How does a small protein grip a surface crowded with positive charge? This site on altered inheritance of mitochondria protein 41, from leotiomyceta, is largely helical and sets a few hydrophobic side chains among many lysines and arginines. A binder has to cover nonpolar surface while leaving the charged groups with either water or a suitable partner.

Target sequence: MIRLNVIRALISETNNAAKTASPIQTDIQLLSLIRKRLNASKDAAKEFDAAERPDLKENEDAQVVVLEEYASQVKTLPIAEIKEVISNEIAAMINANTKPNQGTVLKALFAAGGPLDGKPVDRKEVVTEVKNALS

Starting minibinder, 94 residues: SDREYTIYVTDSDGEVFEVNFSKDDPEDLAYTFFLIFPDDIDPNKKKNIFIFEFENGGTLTVEYDKDKNELSVDLTIDEKDKTLTVKKTIIIFQ

A model of the two together, with the target as the first chain:
């Protein structure tokens, strides 16, 4: 077994959770909180199902329905717009003779002045869509 | 390419992410992982340190230093394994 030690890299800019809150970032934080509670309820439902407690599972399933309704009310950019922004950024990199990869595309999208900087987007969704666009 | 690797990581919501990187450009890992774990950042702590342990025994450490506004990465891997799966995540606040 050969160990590979990679030289530590310093990245001097982050524009997300470590920055001051804005209304757009607050909406993203709300969506993330709702999703955490959704997952907890789904996990509890699985445990109650395995324990043959359909009465308790039903309560958790009802909570999931309510939480999904709240999640749908959080306004974010449509997925079609996100895909277009990603495609444009990848094309811009190719035109500049820069090889696009997942990290460099994400950095360009969210860096200060970038097309998704300060926009109401689910950052995890964008990570997935960039991966899909580069596949 | 023999210089490119894939990491599979599961976030706090149970969603699995596939992250590709080149061992020649590991710094982009720090930014990508920081975006995957935004809710686990404590903005009141001086440093946020994420340690990802791989099934094959390697590690990825991502550190955010609030005072410097800097991300850093330290990656130890077995270069024979081109696909890495995170089995454990440790978060340390300083």
């Amino acid at each position: 077994m050969i160990r590979l030690n990679v030289i530590r890299a310093l990245i001097s800019e982050t524009n997300n959770a470590a920055k001051t809150a804005s209304p757009i970032q607050t909406d993203i934080q709300l969506l993330s909180l709702i999703r955490k509670r959704l997952n907890a309820s789904k996990d509890a439902a699985k445990e109650f199902d395995a324990a043959e407690r359909p009465d308790l599972k039903e309560n958790e399933d009802a909570q999931v329905v309510v939480l999904e309704e709240y999640a749908s009310q959080v306004k974010t950019l449509p997925i079609a717009e996100i895909k277009e922004v990603i495609s444009n950024e990848i094309a811009a990199m190719i035109n500049a003779n820069t090889k696009p990869n997942q990290g460099t595309v994400l950095k360009a999208l969210f860096a200060a002045g970038g097309p998704l900087d300060g926009k109401p987007v689910d950052r995890k969704e964008v990570v997935t869509e960039v991966k899909n666009a580069l596949s | 390419s023999d210089r490119e690797y894939t990491i599979y990581v599961t976030d706090s919501d149970g969603e699995v992410f596939e992250v590709n990187f080149s061992k020649d450009d590991p710094e982009d890992l720090a930014y990508t992982f920081f975006l995957i774990f935004p809710d686990d950042i404590d903005p009141n702590k001086k440093k946020n340190i994420f340690i990802f342990e791989f099934e094959n025994g390697g590690t990825l450490t991502v550190e955010y230093d609030k005072d410097k506004n800097e991300l850093s990465v330290d990656l130890t891997i077995d270069e024979k394994d081109k696909t890495l799966t995170v089995k454990k995540t440790i978060i340390i606040f300083q």

At the start, the binder's first helix lies against target L106, F110 and V127, while acidic residues in and near its first two strands pair with target lysines. All structures here are computed, and every verdict on binding is a prediction from a modelled interface rather than a measurement. Each candidate is made from, and compared with, the working design, the best one so far.

Q: What follows from changing D to S at binder position 78?

A: Predicted affinity falls, and the mutation is dropped. This loop aspartate has no steady contact with the target, and the serine version cannot be placed with confidence, so contacts do not explain the loss.

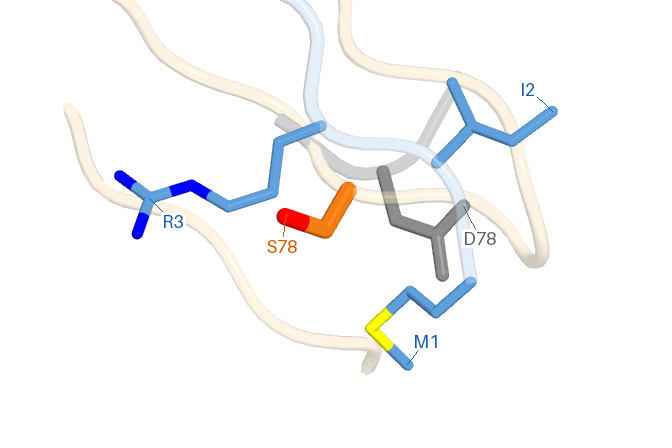
D to S at position 78, overlaid on the earlier pose near target M1, I2 and R3, with the old side chain gray, the new one orange and target residues blue. Here and below, any dashes link polar atoms that lie close in one sampled model; the text follows the consensus of the predictions, so the two can differ.

Q: How does P to Y at position 38, in the first helix, fare?

A: Predicted affinity rises sharply, and this becomes the working design. Proline rests against target K124, whereas tyrosine lies against target R123. An aromatic ring may suit arginine's broad surface, and removing proline may also ease the helix.

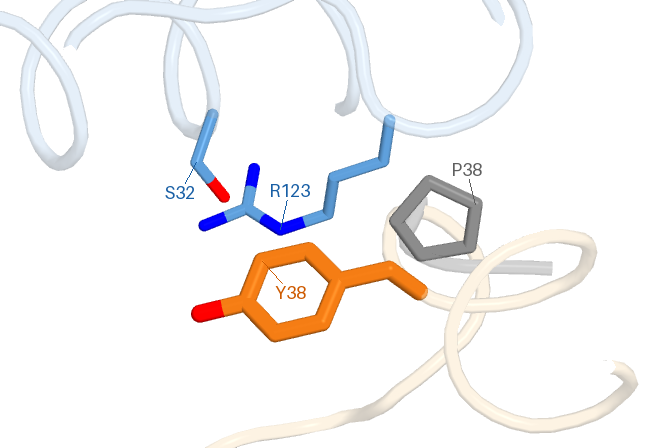
P to Y at position 38 near target S32 and R123, with the old binder overlaid on the new pose.

Q: What about E to Y at position 18 with Y to Q at position 31?

A: Predicted affinity holds about level, and neither is kept. In the second strand, Y18 still touches target K131 but gives up glutamate's salt bridge. In the helix, Q31 keeps tyrosine's contact with target K107 and also meets L106. The effects may be small or may cancel.

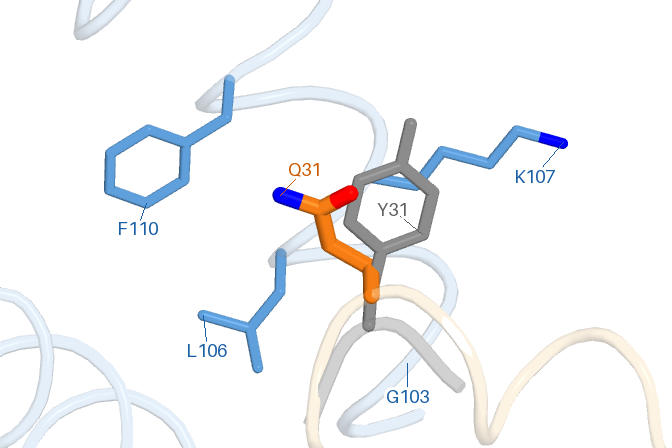
Y to Q at position 31 beside target G103, L106, K107 and F110.

Q: What does T to K at position 32 do?

A: It brings a steep fall in predicted affinity, so threonine stays. This helix residue nestles against target Q102 and L106, and with lysine no reliable pose emerges. A long, positive side chain probably fits poorly at a snug spot on a basic surface.

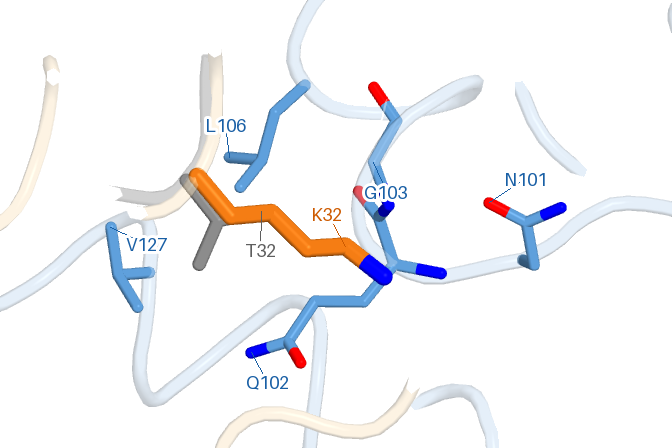
T to K at position 32, overlaid on the earlier pose near target Q102, L106 and V127.

Q: How does D to N at position 2 with S to K at position 12 compare?

A: Predicted affinity rises, and both loop mutations carry forward. Position 2 has no steady contact either way. Binder S12 only grazes target N39, but K12 forms a salt bridge with target D43, a rare acid at this site. Binder D39 and D40 gain hydrogen bonds to target N39, while binder D13 loses its bridge to target K124 and binder F17 its contact with target V127. The new charge pair is a plausible cause, though neither mutation is tested alone.

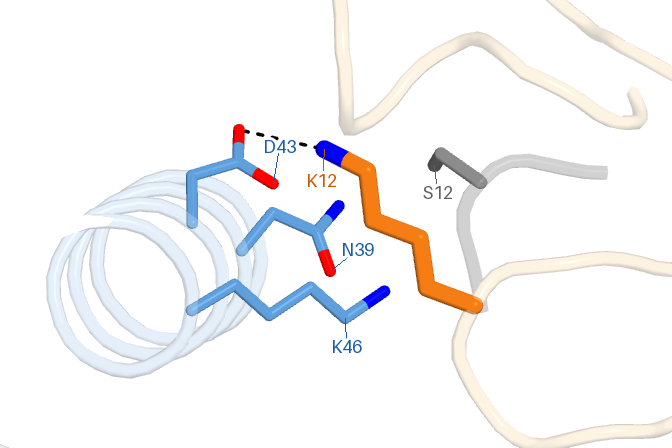
S to K at position 12 with target N39, D43 and K46.

Q: What if E to Y at position 18 comes with Y to E at position 31?

A: Predicted affinity falls a long way, and the candidate is discarded. Binder E18 had bridged to target K131, and binder Y31 had covered target L106 and K107; the new pose is uncertain. Since Y18 was tolerated alongside Q31 in an earlier design, a charge beside the target's leucine is the likelier problem, though it is not isolated.

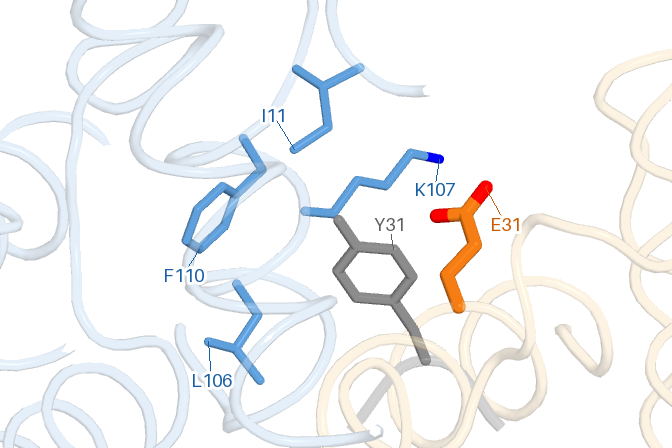
Y to E at position 31 with target I11, L106, K107 and F110.

Q: What is the effect of D to N at position 25?

A: Predicted affinity rises, and N25 joins the working design. The loop aspartate only brushes target N101, and asparagine has no steady contact. The binder shifts, however: its Y31 gains target F110 and A111, while its D28 leaves target G103. The benefit appears indirect, perhaps through better seating of the helix.

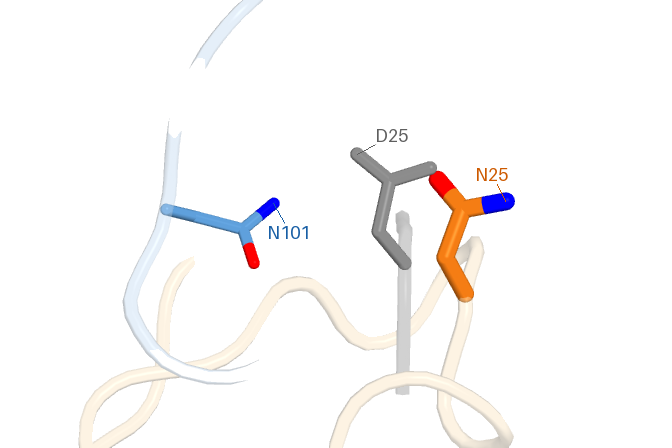
D to N at position 25 near target N101.

Q: How about N to D at position 20 with Y to R at position 38?

A: The pair lowers predicted affinity and is set aside. Binder D20 keeps the backbone hydrogen bond to target Q102 and adds a salt bridge to K131. Binder R38 lies against target R123 as tyrosine did, but now puts like charges together, which may outweigh that bridge. The pose also moves, taking binder Y31 off target A111.

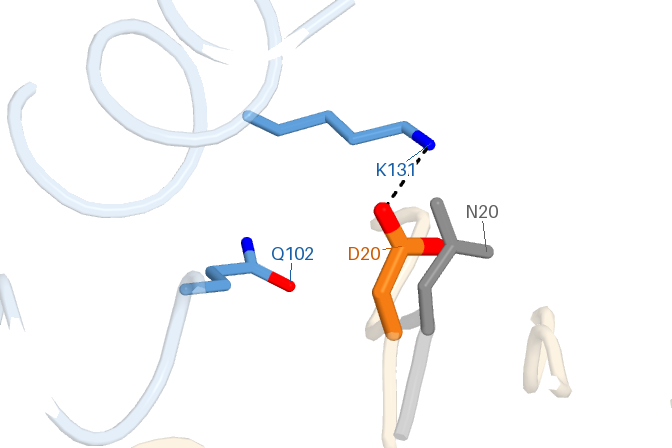
N to D at position 20 with target Q102 and K131.

Q: What comes of Y to H at position 5?

A: Predicted affinity is essentially unchanged, and tyrosine stays. Neither ring at this first-strand position makes steady contact with the target, which fits the outcome.

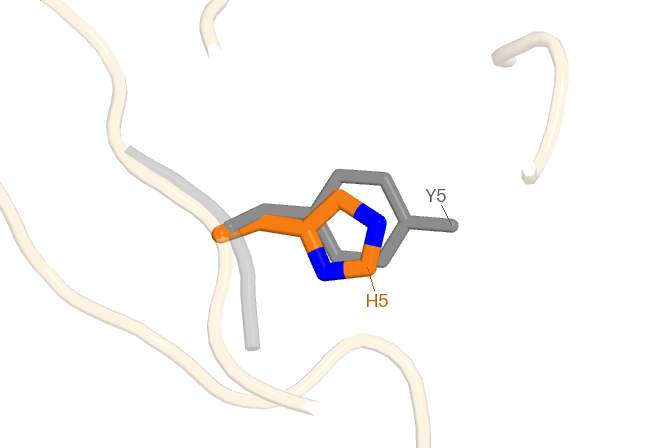
Y to H at position 5, with the old binder overlaid on the new pose and no target residue close enough to draw.

Q: What happens with D to K at position 11 and K to H at position 12?

A: Predicted affinity falls, so neither is adopted. Binder D11 had a salt bridge with target K124, which the like-charged K11 scarcely reaches. Binder H12 trades lysine's bridge to target D43 for a hydrogen bond and packing, and adds a backbone hydrogen bond to target K46. In the shifted pose, binder D28 gains a bridge to target K107, but binder Y31 leaves target F110 and A111, and binder D39 nears the similarly charged target D122. Losing the original charge pairs probably contributes.

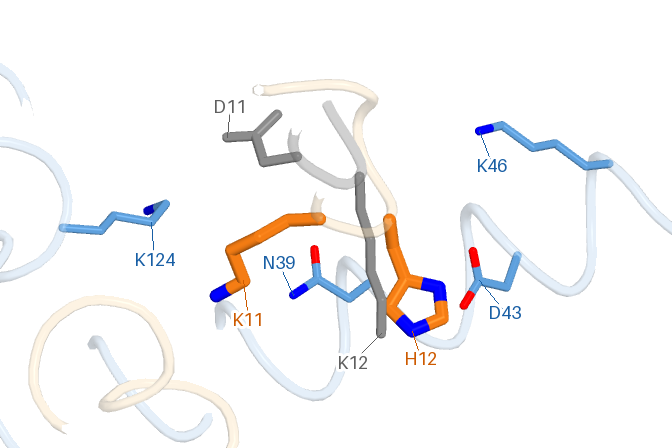
D to K at position 11 and K to H at position 12 with target N39, D43, K46 and K124.

Q: How does F to R at position 17 turn out?

A: There is a fall in predicted affinity, and phenylalanine is retained. From the second strand, its ring presses on target K124 and V127. Arginine instead hydrogen-bonds to target T128 and the K124 backbone as the binder moves. These polar links apparently cannot replace nonpolar packing.

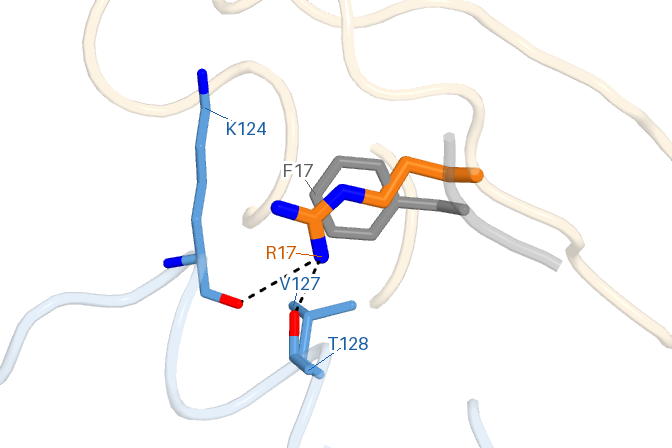
F to R at position 17 with target K124, V127 and T128.

Q: And D to Y at position 39?

A: Predicted affinity falls, leaving the working design as it is. Tyrosine preserves this helix position's contact with target R35 and backbone hydrogen bond to target N39, and adds target S32, but binder Y31 loses target A111. An acid may suit these basic surroundings better than a bulky ring.

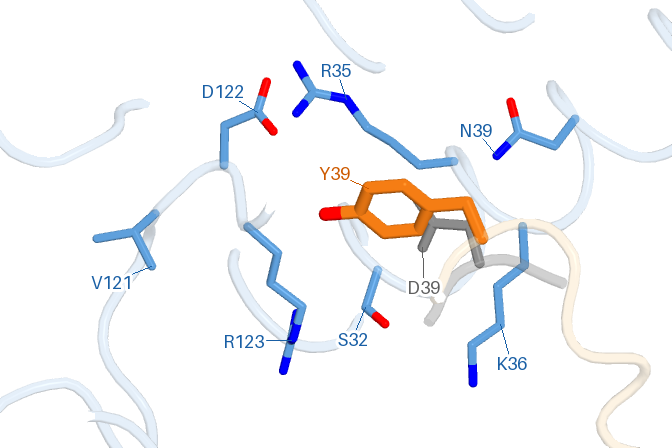
D to Y at position 39 among target S32, R35, K36, N39 and R123.

Q: What results from E to D at position 4 with D to I at position 11?

A: Predicted affinity falls heavily, and both are rejected. Binder E4 has no steady contact in the working design, whereas binder D11 pairs with target K124, as isoleucine cannot. That loss is a reasonable suspect, but with no trustworthy pose and both mutations made together, the size of the fall is unexplained.

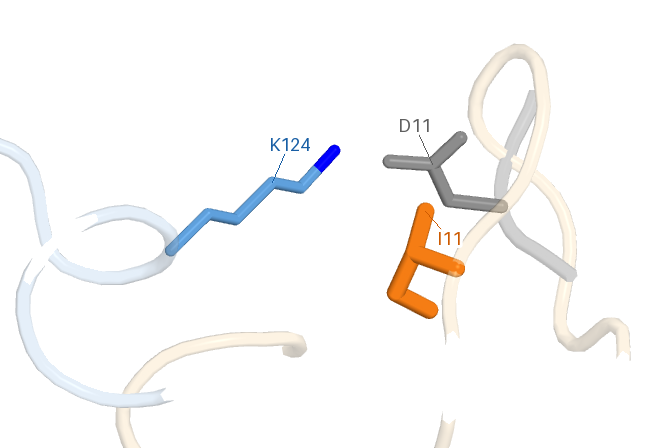
D to I at position 11, overlaid on the earlier pose beside target K124.

Q: What about E to R at position 4 with F to V at position 17?

A: A large fall in predicted affinity rules this candidate out. Position 4 has no steady contact before or after. Valine only skims target K124, V127 and T128, probably being too short to fill the ring's place. The binder shifts, its Y31 leaving target A111 and its Y31 and L71 meeting target I11. The charge reversal at position 4 may share the blame.

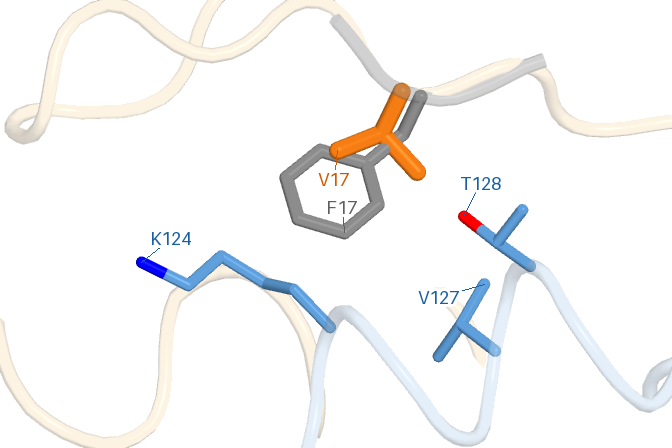
F to V at position 17 near target K124, V127 and T128, with the old binder overlaid on the new pose.

Q: What does D to G at position 13 bring?

A: Predicted affinity falls, so aspartate stays. In the working design this loop residue forms a salt bridge with target K42, which glycine hardly contacts. Binder T32 gains target Q102, while binder Y31 loses target A111. The missing charge and a looser loop could both contribute.

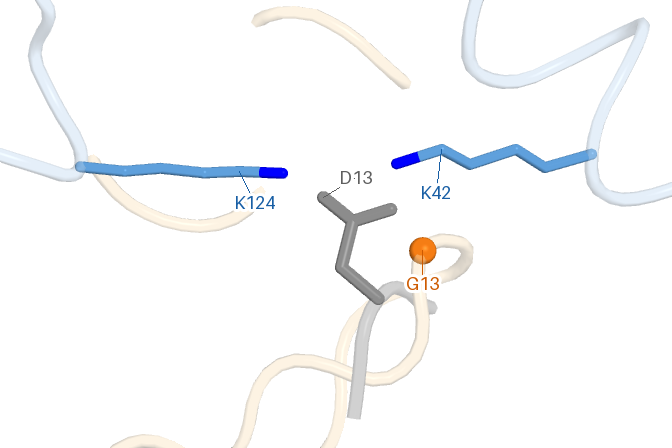
D to G at position 13 with target K42 and K124.

Q: How does D to E at position 39 with D to S at position 40 fare?

A: Predicted affinity stays much the same, and the pair is not kept. Binder E39 gains a salt bridge to target R35 but loses the backbone hydrogen bond to target N39, and binder S40 gives up aspartate's hydrogen bond to that asparagine. Binder D42 also gains a bridge to target K36, so gains may balance losses.

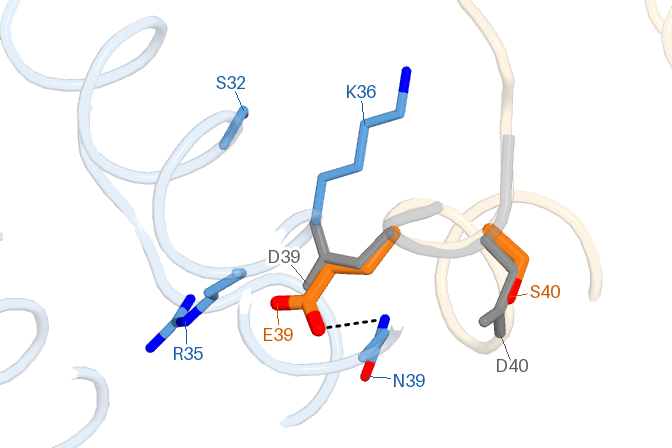
D to E at position 39 and D to S at position 40 with target S32, R35, K36 and N39.

Q: What follows from D to H at position 40?

A: No clear change appears in predicted affinity, and aspartate remains. Histidine rests against target N39 instead of hydrogen-bonding to it, suggesting that this bond is replaceable.

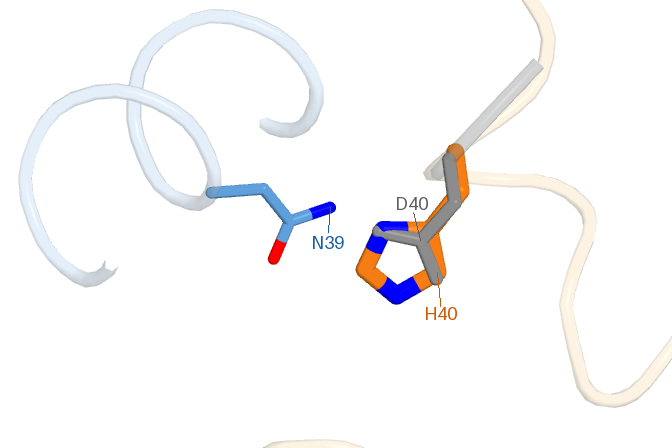
D to H at position 40 beside target N39.

The best design overall carries D to N at position 2, S to K at position 12, D to N at position 25 and P to Y at position 38. Its interface is modelled with confidence, and its predicted affinity is far above the starting design's.

Final sequence: SNREYTIYVTDKDGEVFEVNFSKDNPEDLAYTFFLIFYDDIDPNKKKNIFIFEFENGGTLTVEYDKDKNELSVDLTIDEKDKTLTVKKTIIIFQ

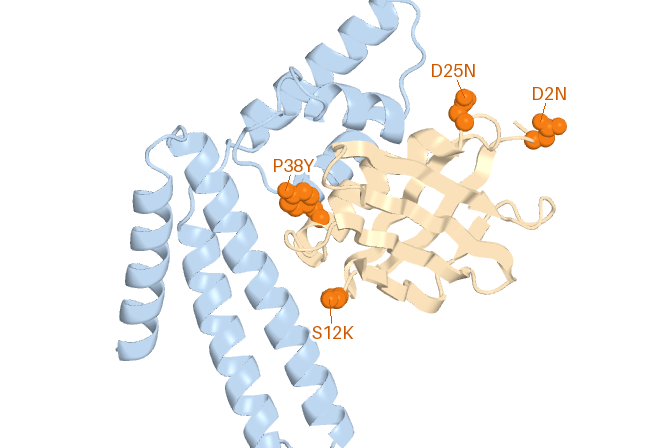
The whole final complex, with the target pale blue, the binder pale orange and side chains that differ from the start as orange spheres.

The predictions favor an uncharged core, with binder Y31, T32, L35 and I36 covering the patch formed by target L106, F110 and V127. Beside it they favor aromatic rings: binder F17 against target K124 and V127, and binder Y38 against target R123. Neutral asparagine is preferred to aspartate at binder position 25, apparently through an effect on the pose.

Around the rim, they favor charges matched to local partners: binder D11, D13 and E18 with target K124, K42 and K131 respectively, and binder K12 with target D43. Binder position 39 seems to prefer an acid, while positions 5 and 40 tolerate the replacements tried. The predictions argue against lysine at binder position 32, arginine at 17 and glycine at 13. Less directly, through paired mutations, they also warn against glutamate at 31, arginine at 38, a small side chain at 17 and losing the acid at 11.